Editing a minibinder against a flavin reductase

The target was a flavin reductase from Microbacteriaceae, possibly just one domain of it: MQSNEAELGDAFKTVFRTHPAAVTIVTASTPSGPVGLTASSVSSVAAVPPAVSFSVTRATGTAGAILEADNLSIHFLTDEHVDTALAFAVSGRERFTAEQGWTFDEHGNATLAGARATLRGRIRDSIRVSDSSLVIADIVEVCPAEIGAPLLYENRTFFRFDPNGAAL

The starting binder was an 83-residue helical design: SEEEELAEIILLGLEGVENPEQLEDAIDELSFLFKNYFGINDSEDQAFLLERAYELKKEGGKSEEEILEQVLREFEEFKRRRQ

Structure prediction before any mutation:
């Protein structure tokens, strides 16, 4: 590998440190119970038919279980979900509790109270880049829940988006 | 400091990790914080930090502080060799 690849990598990281990202939780049902992880890479790809993309690193643990599941759900968060977002980003924390606002339908699909929306879908394709995977999911259900400001993440901090004014 | 915060997150990520399957789950889940809080986007870097700390913890004979100091020192060398 060339020595200047480290310089390029550092510059790349610097750009993305200040690129704000909307925070989601991606969940799936498995034979061993529900799994999930916090993600900031969900993007719209197409509306007809509806599809999104997201990326995961390594895809060998929790991410691998999500990629192998028949169905997945993507939960769009608000500032009320900071603690839950952290719980799904740090192993060993309690998850999927009623106190956090999780409920499940008869098929095991998760719903998060207060989420701006929940999308349900199935994985269509994935592409590996190094050890990461870029995933395309077809969306088959949109479960709008509540109107709220999206939870954002930038430069090591969670933010509440306010399109009408200054910082809250 | 940033190094102290990274050490804390590595420790928290390994709480309750007792086997390699749980280690893989921890790496996948902690990726959000590695990427967005610390700017550590490369999957090999993320895996190194947790896998190496896990290995040293399983060997025994070192305090958590000693383990994390060694991991962070080795991490700088690991990054340099990949450049």
């Amino acid at each position: 590998m060339q020595s200047n690849e480290a310089e390029l990598g550092d510059a790349f990281k610097t750009v993305f440190r200040t690129h704000p990202a909307a925070v989601t939780i991606v969940t799936a049902s498995t034979p061993s119970g529900p799994v999930g992880l916090t993600a900031s890479s969900v993007s719209s790809v197409a509306a007809v038919p509806p599809a999104v993309s997201f990326s995961v690193t390594r895809a060998t643990g929790t991410a691998g279980a999500i990629l192998e599941a028949d169905n997945l759900s993507i939960h769009f968060l608000t500032d009320e979900h900071v603690d839950t977002a952290l719980a799904f980003a740090v192993s060993g924390r309690e998850r999927f509790t009623a106190e956090q606002g999780w409920t499940f339908d008869e098929h095991g699909n998760a719903t998060l109270a207060g989420a701006r929306a929940t999308l349900r879908g199935r994985i269509r394709d994935s592409i590996r880049v190094s050890d990461s995977s870029l995933v395309i999911a077809d969306i088959v259900e949109v479960c709008p829940a509540e109107i709220g400001a999206p939870l954002l993440y930038e430069n090591r901090t969670f933010f509440r988006f306010d399109p009408n004014g200054a910082a809250l | 400091s940033e190094e102290e915060e990274l050490a804390e997150i590595i420790l928290l990520g390994l709480e309750g990790v007792e086997n390699p399957e749980q280690l893989e789950d921890a790496i996948d889940e902690l990726s959000f914080l590695f990427k967005n809080y610390f700017g550590i986007n490369d999957s090999e870097d993320q895996a190194f930090l947790l896998e190496r700390a896990y290995e040293l913890k399983k060997e025994g004979g070192k305090s958590e502080e000693e383990i994390l100091e060694q991991v962070l020192r080795e991490f700088e060398e690991f990054k340099r060799r990949r450049q």

The site on the target included strand residues G36 to A39, Y153 and F158, a loop and helix running from R58 to G64, the region from F88 to R95, and outlying residues such as K13, D131 and R156. The binder faced it mainly with its second helix. All structures and binding effects here were computed, not measured. Each step was compared with the baseline, the best design up to that point, and every edit names a binder position.

The first step was S43G, in helix 3, where serine packed against target T57, R58 and D131 and hydrogen-bonded to D131. The edit was predicted to improve affinity and became the baseline. Binder G43 and E44 now both bonded to target D131 through their backbones, and binder D28 gained a bond to the target's T60 backbone. Removing the side chain may have let the main chain settle closer.

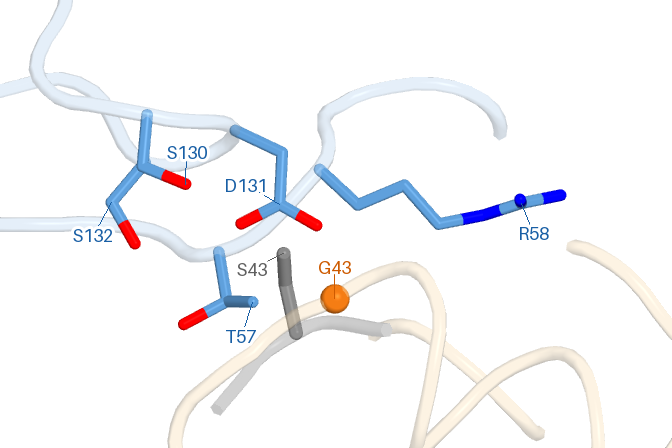
S43G near target T57, R58 and D131, with the old side chain gray, the new one orange and target residues blue. Only one of the repeated predictions is pictured each time, with dashes for its possible hydrogen bonds; the text follows the consensus of the predictions, so the two can differ.

Next came D28N, in helix 2, where aspartate hydrogen-bonded to the target backbone from T60 through A63. In our computational screen, binding weakened sharply, and no reliable bound arrangement emerged. A carboxylate is well suited to accepting bonds from a run of backbone NH groups, and a neutral amide probably could not fill that role.

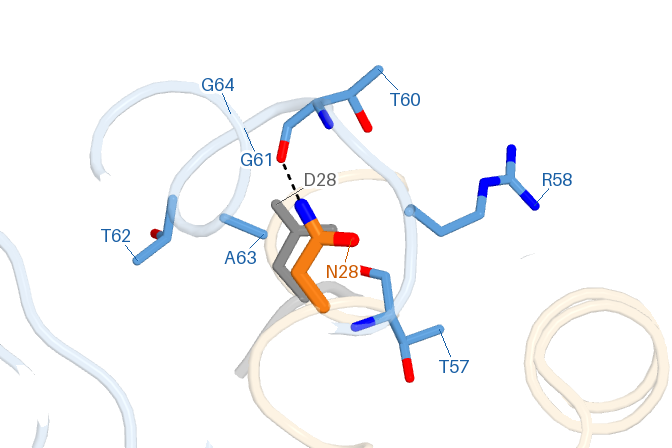
D28N beside target R58 and T60 to G64.

A26P replaced a helix 2 alanine that only grazed target S91. Honestly, the mutant looked like a large setback in predicted binding. The model could not place it with confidence. Proline lacks the backbone NH that a helix needs, so it may have distorted the main binding helix.

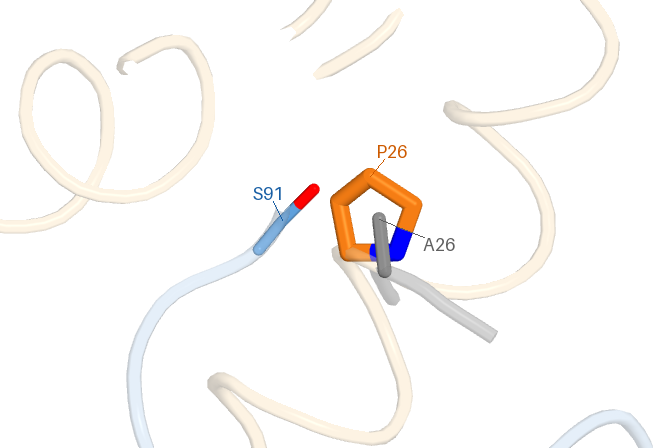
A26P near target S91.

L30Y/F38Y changed two helix 2 residues at the margins: leucine brushed target A89 and V90, and phenylalanine brushed target R17. With both edits, the complex was expected to form far less readily, and its geometry was uncertain. Larger, more polar side chains may have disturbed packing, but neither edit could be blamed individually.

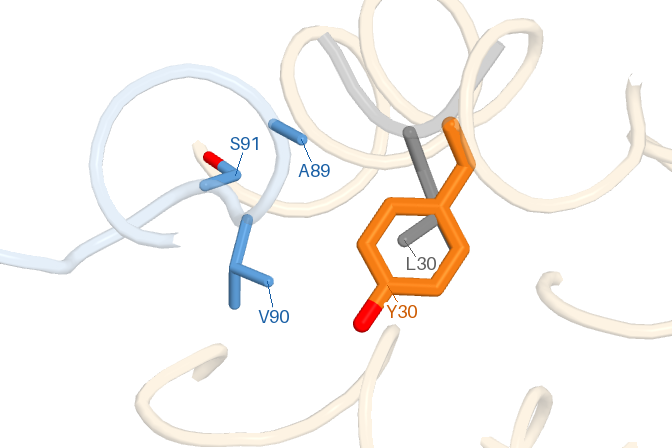
L30Y near target A89, V90 and S91.

E29N altered a helix 2 glutamate that packed against and hydrogen-bonded to target T62 and formed a salt bridge with target R95. Predicted affinity fell steeply, with no trustworthy model of the complex. Asparagine is shorter and uncharged, so it likely gave up both reach and attraction to the arginine.

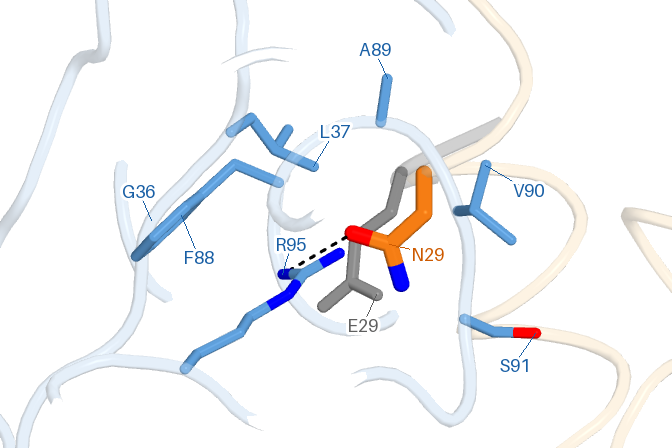
E29N near target L37, F88 to S91 and R95.

A26E/D42E paired the alanine beside target S91 with a loop aspartate lying close to the like-charged target D131. The screen predicted much weaker binding and found no convincing placement. Position 26 may favor a small, helix-friendly residue, or the longer acid at 42 may have increased repulsion. This step could not separate the two.

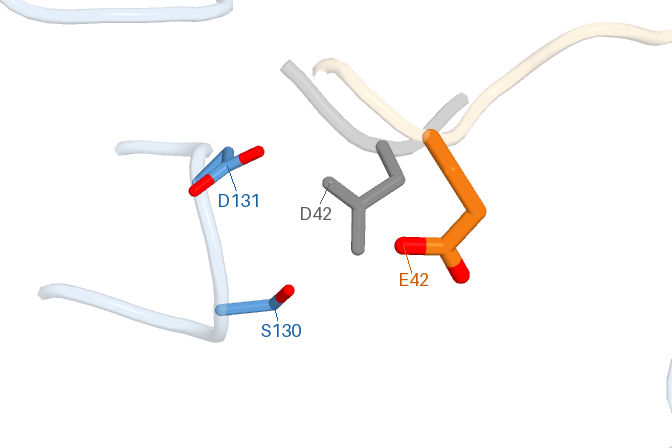
D42E near target S130 and D131.

F32I changed a helix 2 phenylalanine nestled among target T38, A39, S40, A89, Y153 and F158. In the predictions, this mutant looked far worse, and no dependable binding mode appeared. A smaller, branched side chain probably could not cover the pocket as a flat aromatic ring did.

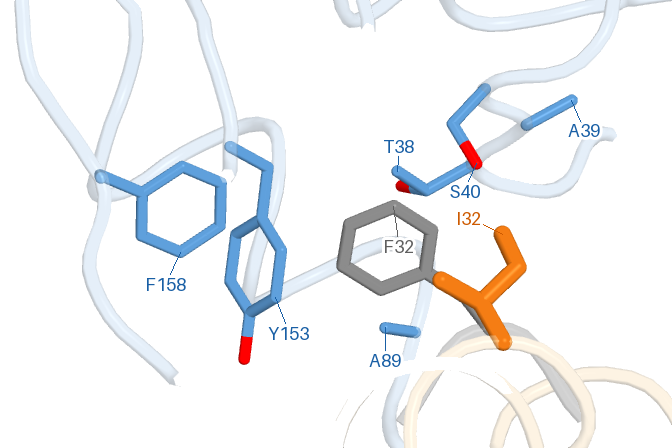
F32I laid onto the earlier design's pose, among target T38, A39, S40, A89, Y153 and F158.

Y37W/D42T replaced a helix 2 tyrosine, which packed on target R156 and bonded to it through the backbone, along with the aspartate near target D131. The complex was predicted to form about as readily, so the baseline stayed. Tryptophan kept the R156 contacts and added packing and a hydrogen bond with target Y153, while threonine removed the like-charge pairing. However, binder F32 and N36 lost contact with target S40, so gains and losses may have cancelled.

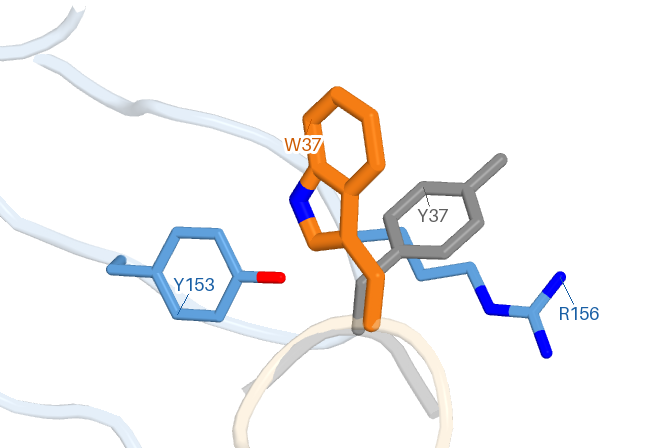
Y37W beside target Y153 and R156.

E29D/Y37F shortened the glutamate that reached target T62 and R95 and removed the hydroxyl from the tyrosine against target R156. The pair weakened predicted affinity, and the model was unsure where the binder sat. Charge without sufficient reach may have been inadequate at 29, although the missing hydroxyl could also have mattered.

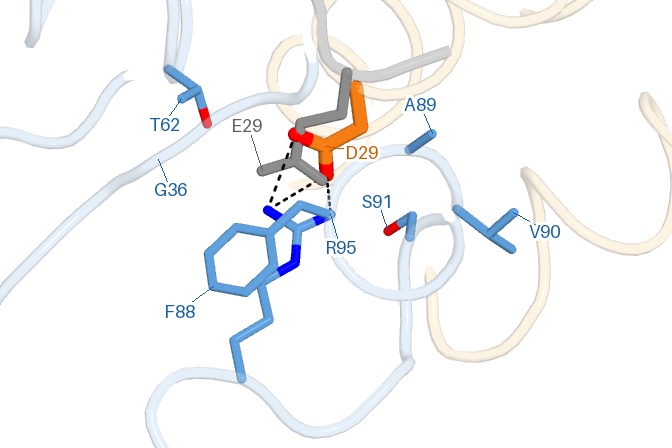
E29D near target T62, F88 to S91 and R95.

F32W returned to the phenylalanine in the pocket lined by target T38, A39, Y153 and F158. Our screen predicted much stronger binding, and this became the baseline. Tryptophan kept most of the packing and hydrogen-bonded to target S40, while binder N36 lost its own bond there. Binder E29 also gained packing on target L37, S91 and R95. The pocket seemed to reward a broad aromatic ring that could also donate a hydrogen bond.

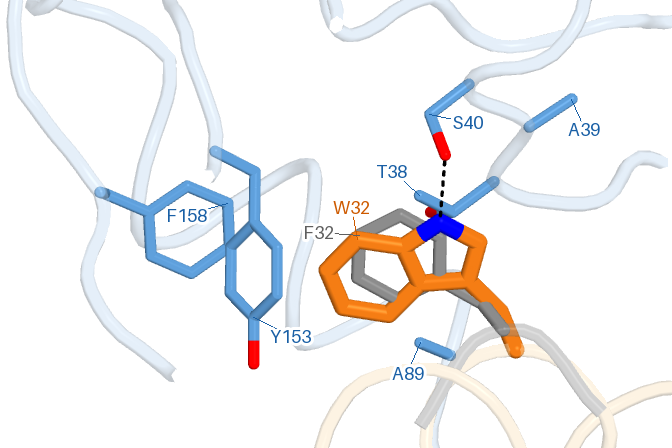
F32W among target T38, A39, S40, A89, Y153 and F158.

L11M/L12E changed two helix 1 leucines, of which L11 had no steady target contact and L12 packed on target V90. The mutant looked like an improvement in predicted binding, and both edits were carried forward. Glutamate still packed on V90 and added packing and a salt bridge with target R93, whereas methionine made no lasting contact. The salt bridge was the likelier explanation, but neither edit was tested alone.

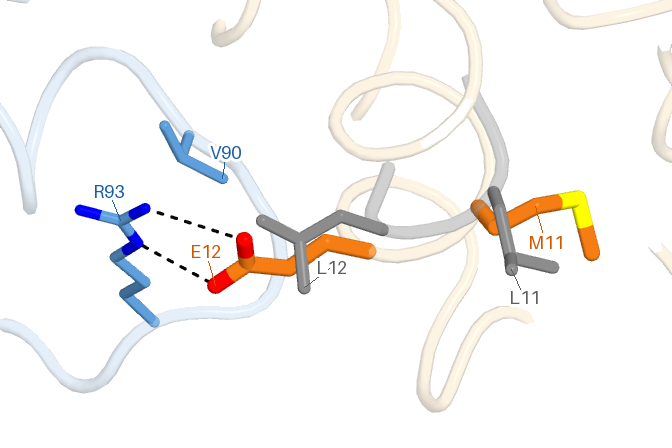
L11M/L12E with target V90 and R93.

D25Q lengthened a helix 2 residue that packed on target G61 and hydrogen-bonded to the target's T62 backbone. The complex was expected to form less readily. Glutamine barely reached either partner, and binder E24 and D28 lost contacts with target T60. The longer side chain probably fitted poorly against this tight turn.

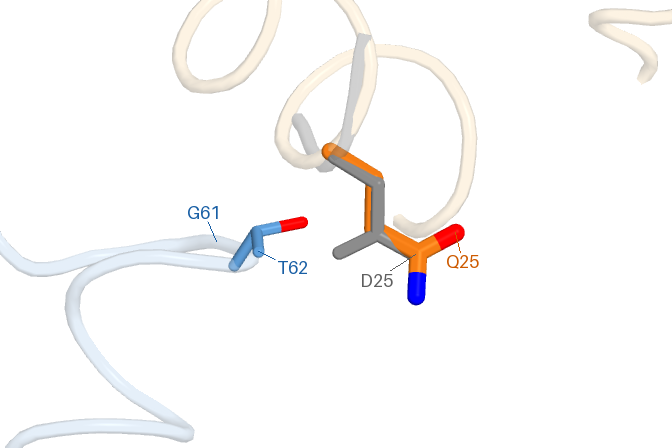
D25Q beside target G61 and T62.

D25N swapped the same aspartate, against target G61 and T62, for an amide of similar size. Predicted affinity was essentially unchanged, and the baseline was kept. Asparagine preserved both the packing and the hydrogen bond. Together with the glutamine result, this suggested that length mattered more than charge here, unlike at binder position 28.

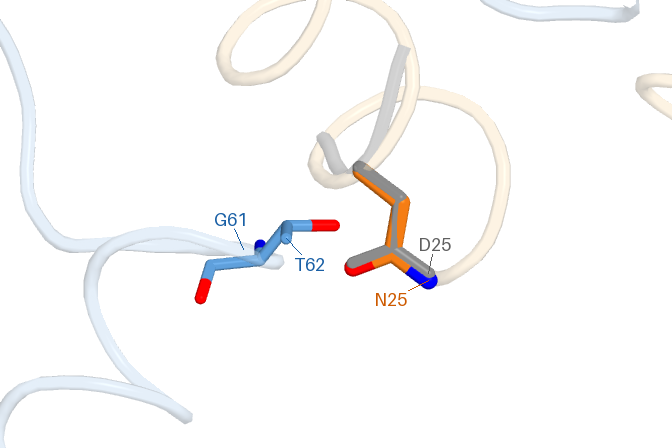
D25N beside target G61 and T62.

E29R reversed the charge of the glutamate that now packed on target L37, T62, S91 and R95, bonding to T62 and pairing with R95. The screen predicted a large loss of binding. Arginine found the target's S91 backbone but lost T62 and placed a positive charge beside R95. Turning attraction into repulsion was the likely cost.

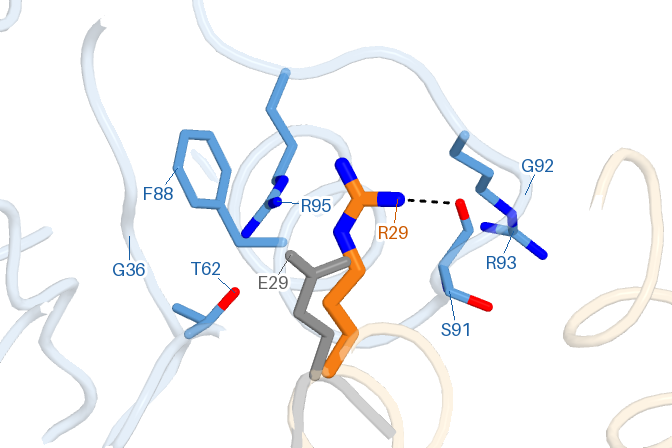
E29R near target T62, S91, R93 and R95.

G39I added a side chain to a loop glycine whose backbone hydrogen-bonded to target K13. This mutant looked like a step backward in predicted binding. Isoleucine packed on target K13 and R17, but the backbone bond disappeared. The loop may have needed a conformation that glycine adopts easily and a branched residue does not.

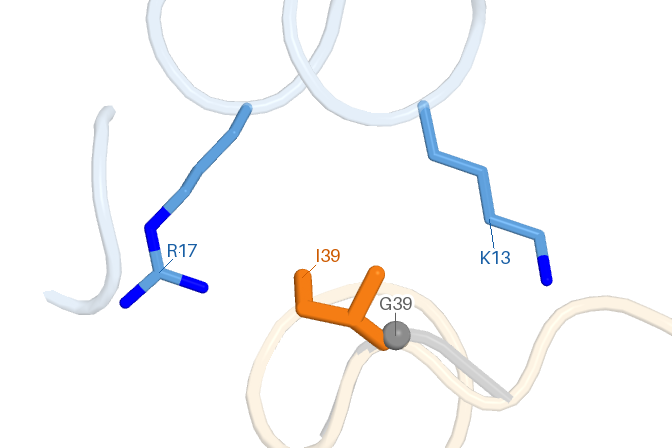
G39I near target K13 and R17.

E29N was then tried on the updated baseline, again replacing the glutamate that engaged target T62 and R95. The complex was predicted to form far less readily. This time asparagine could be seen hydrogen-bonding to both partners, but the salt bridge and the packing on target L37 and T62 were gone. Neutral hydrogen bonds apparently could not replace a long, negatively charged side chain.

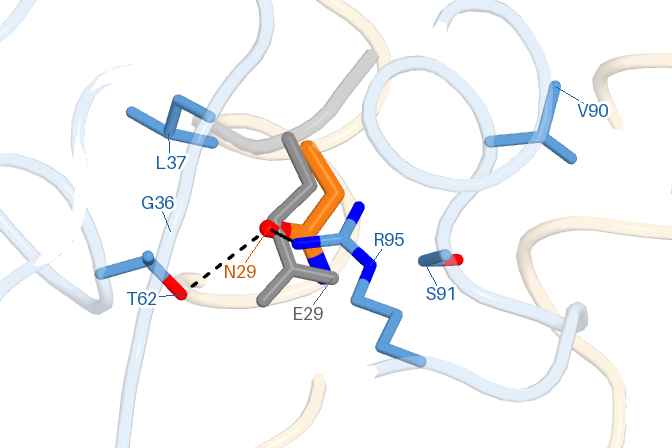
E29N near target L37, T62, S91 and R95.

The best design carried L11M/L12E/F32W/S43G and was predicted to bind far better than the start, with a confidently modelled interface: SEEEELAEIIMEGLEGVENPEQLEDAIDELSWLFKNYFGINDGEDQAFLLERAYELKKEGGKSEEEILEQVLREFEEFKRRRQ

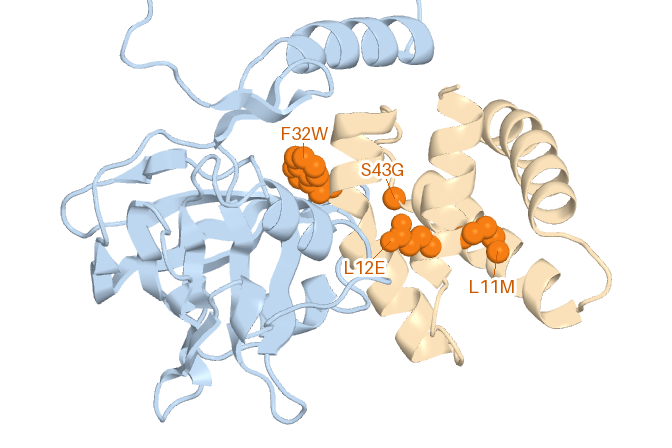
The whole final complex, with the target pale blue, the binder pale orange and side chains that differ from the start as orange spheres.

For this target, the predictions favored an interface carried by binder positions 28, 29 and 32 on an intact second helix. Position 28 wanted aspartate against the target backbone from T60 to A63, and position 29 wanted glutamate reaching target T62 and R95. Position 32 wanted a large aromatic, best of all tryptophan, in the pocket by target S40, Y153 and F158. Around that core, the models favored a short aspartate or asparagine at 25, glycine at 39 and 43, and probably glutamate at 12 to meet target R93.

The predictions argued against neutralizing 28 or 29, putting a positive charge at 29, shrinking 32, lengthening 25, or introducing proline at 26 or a branched side chain at 39. Extra contacts alone did not ensure better predicted binding when they displaced a salt bridge or a backbone hydrogen bond.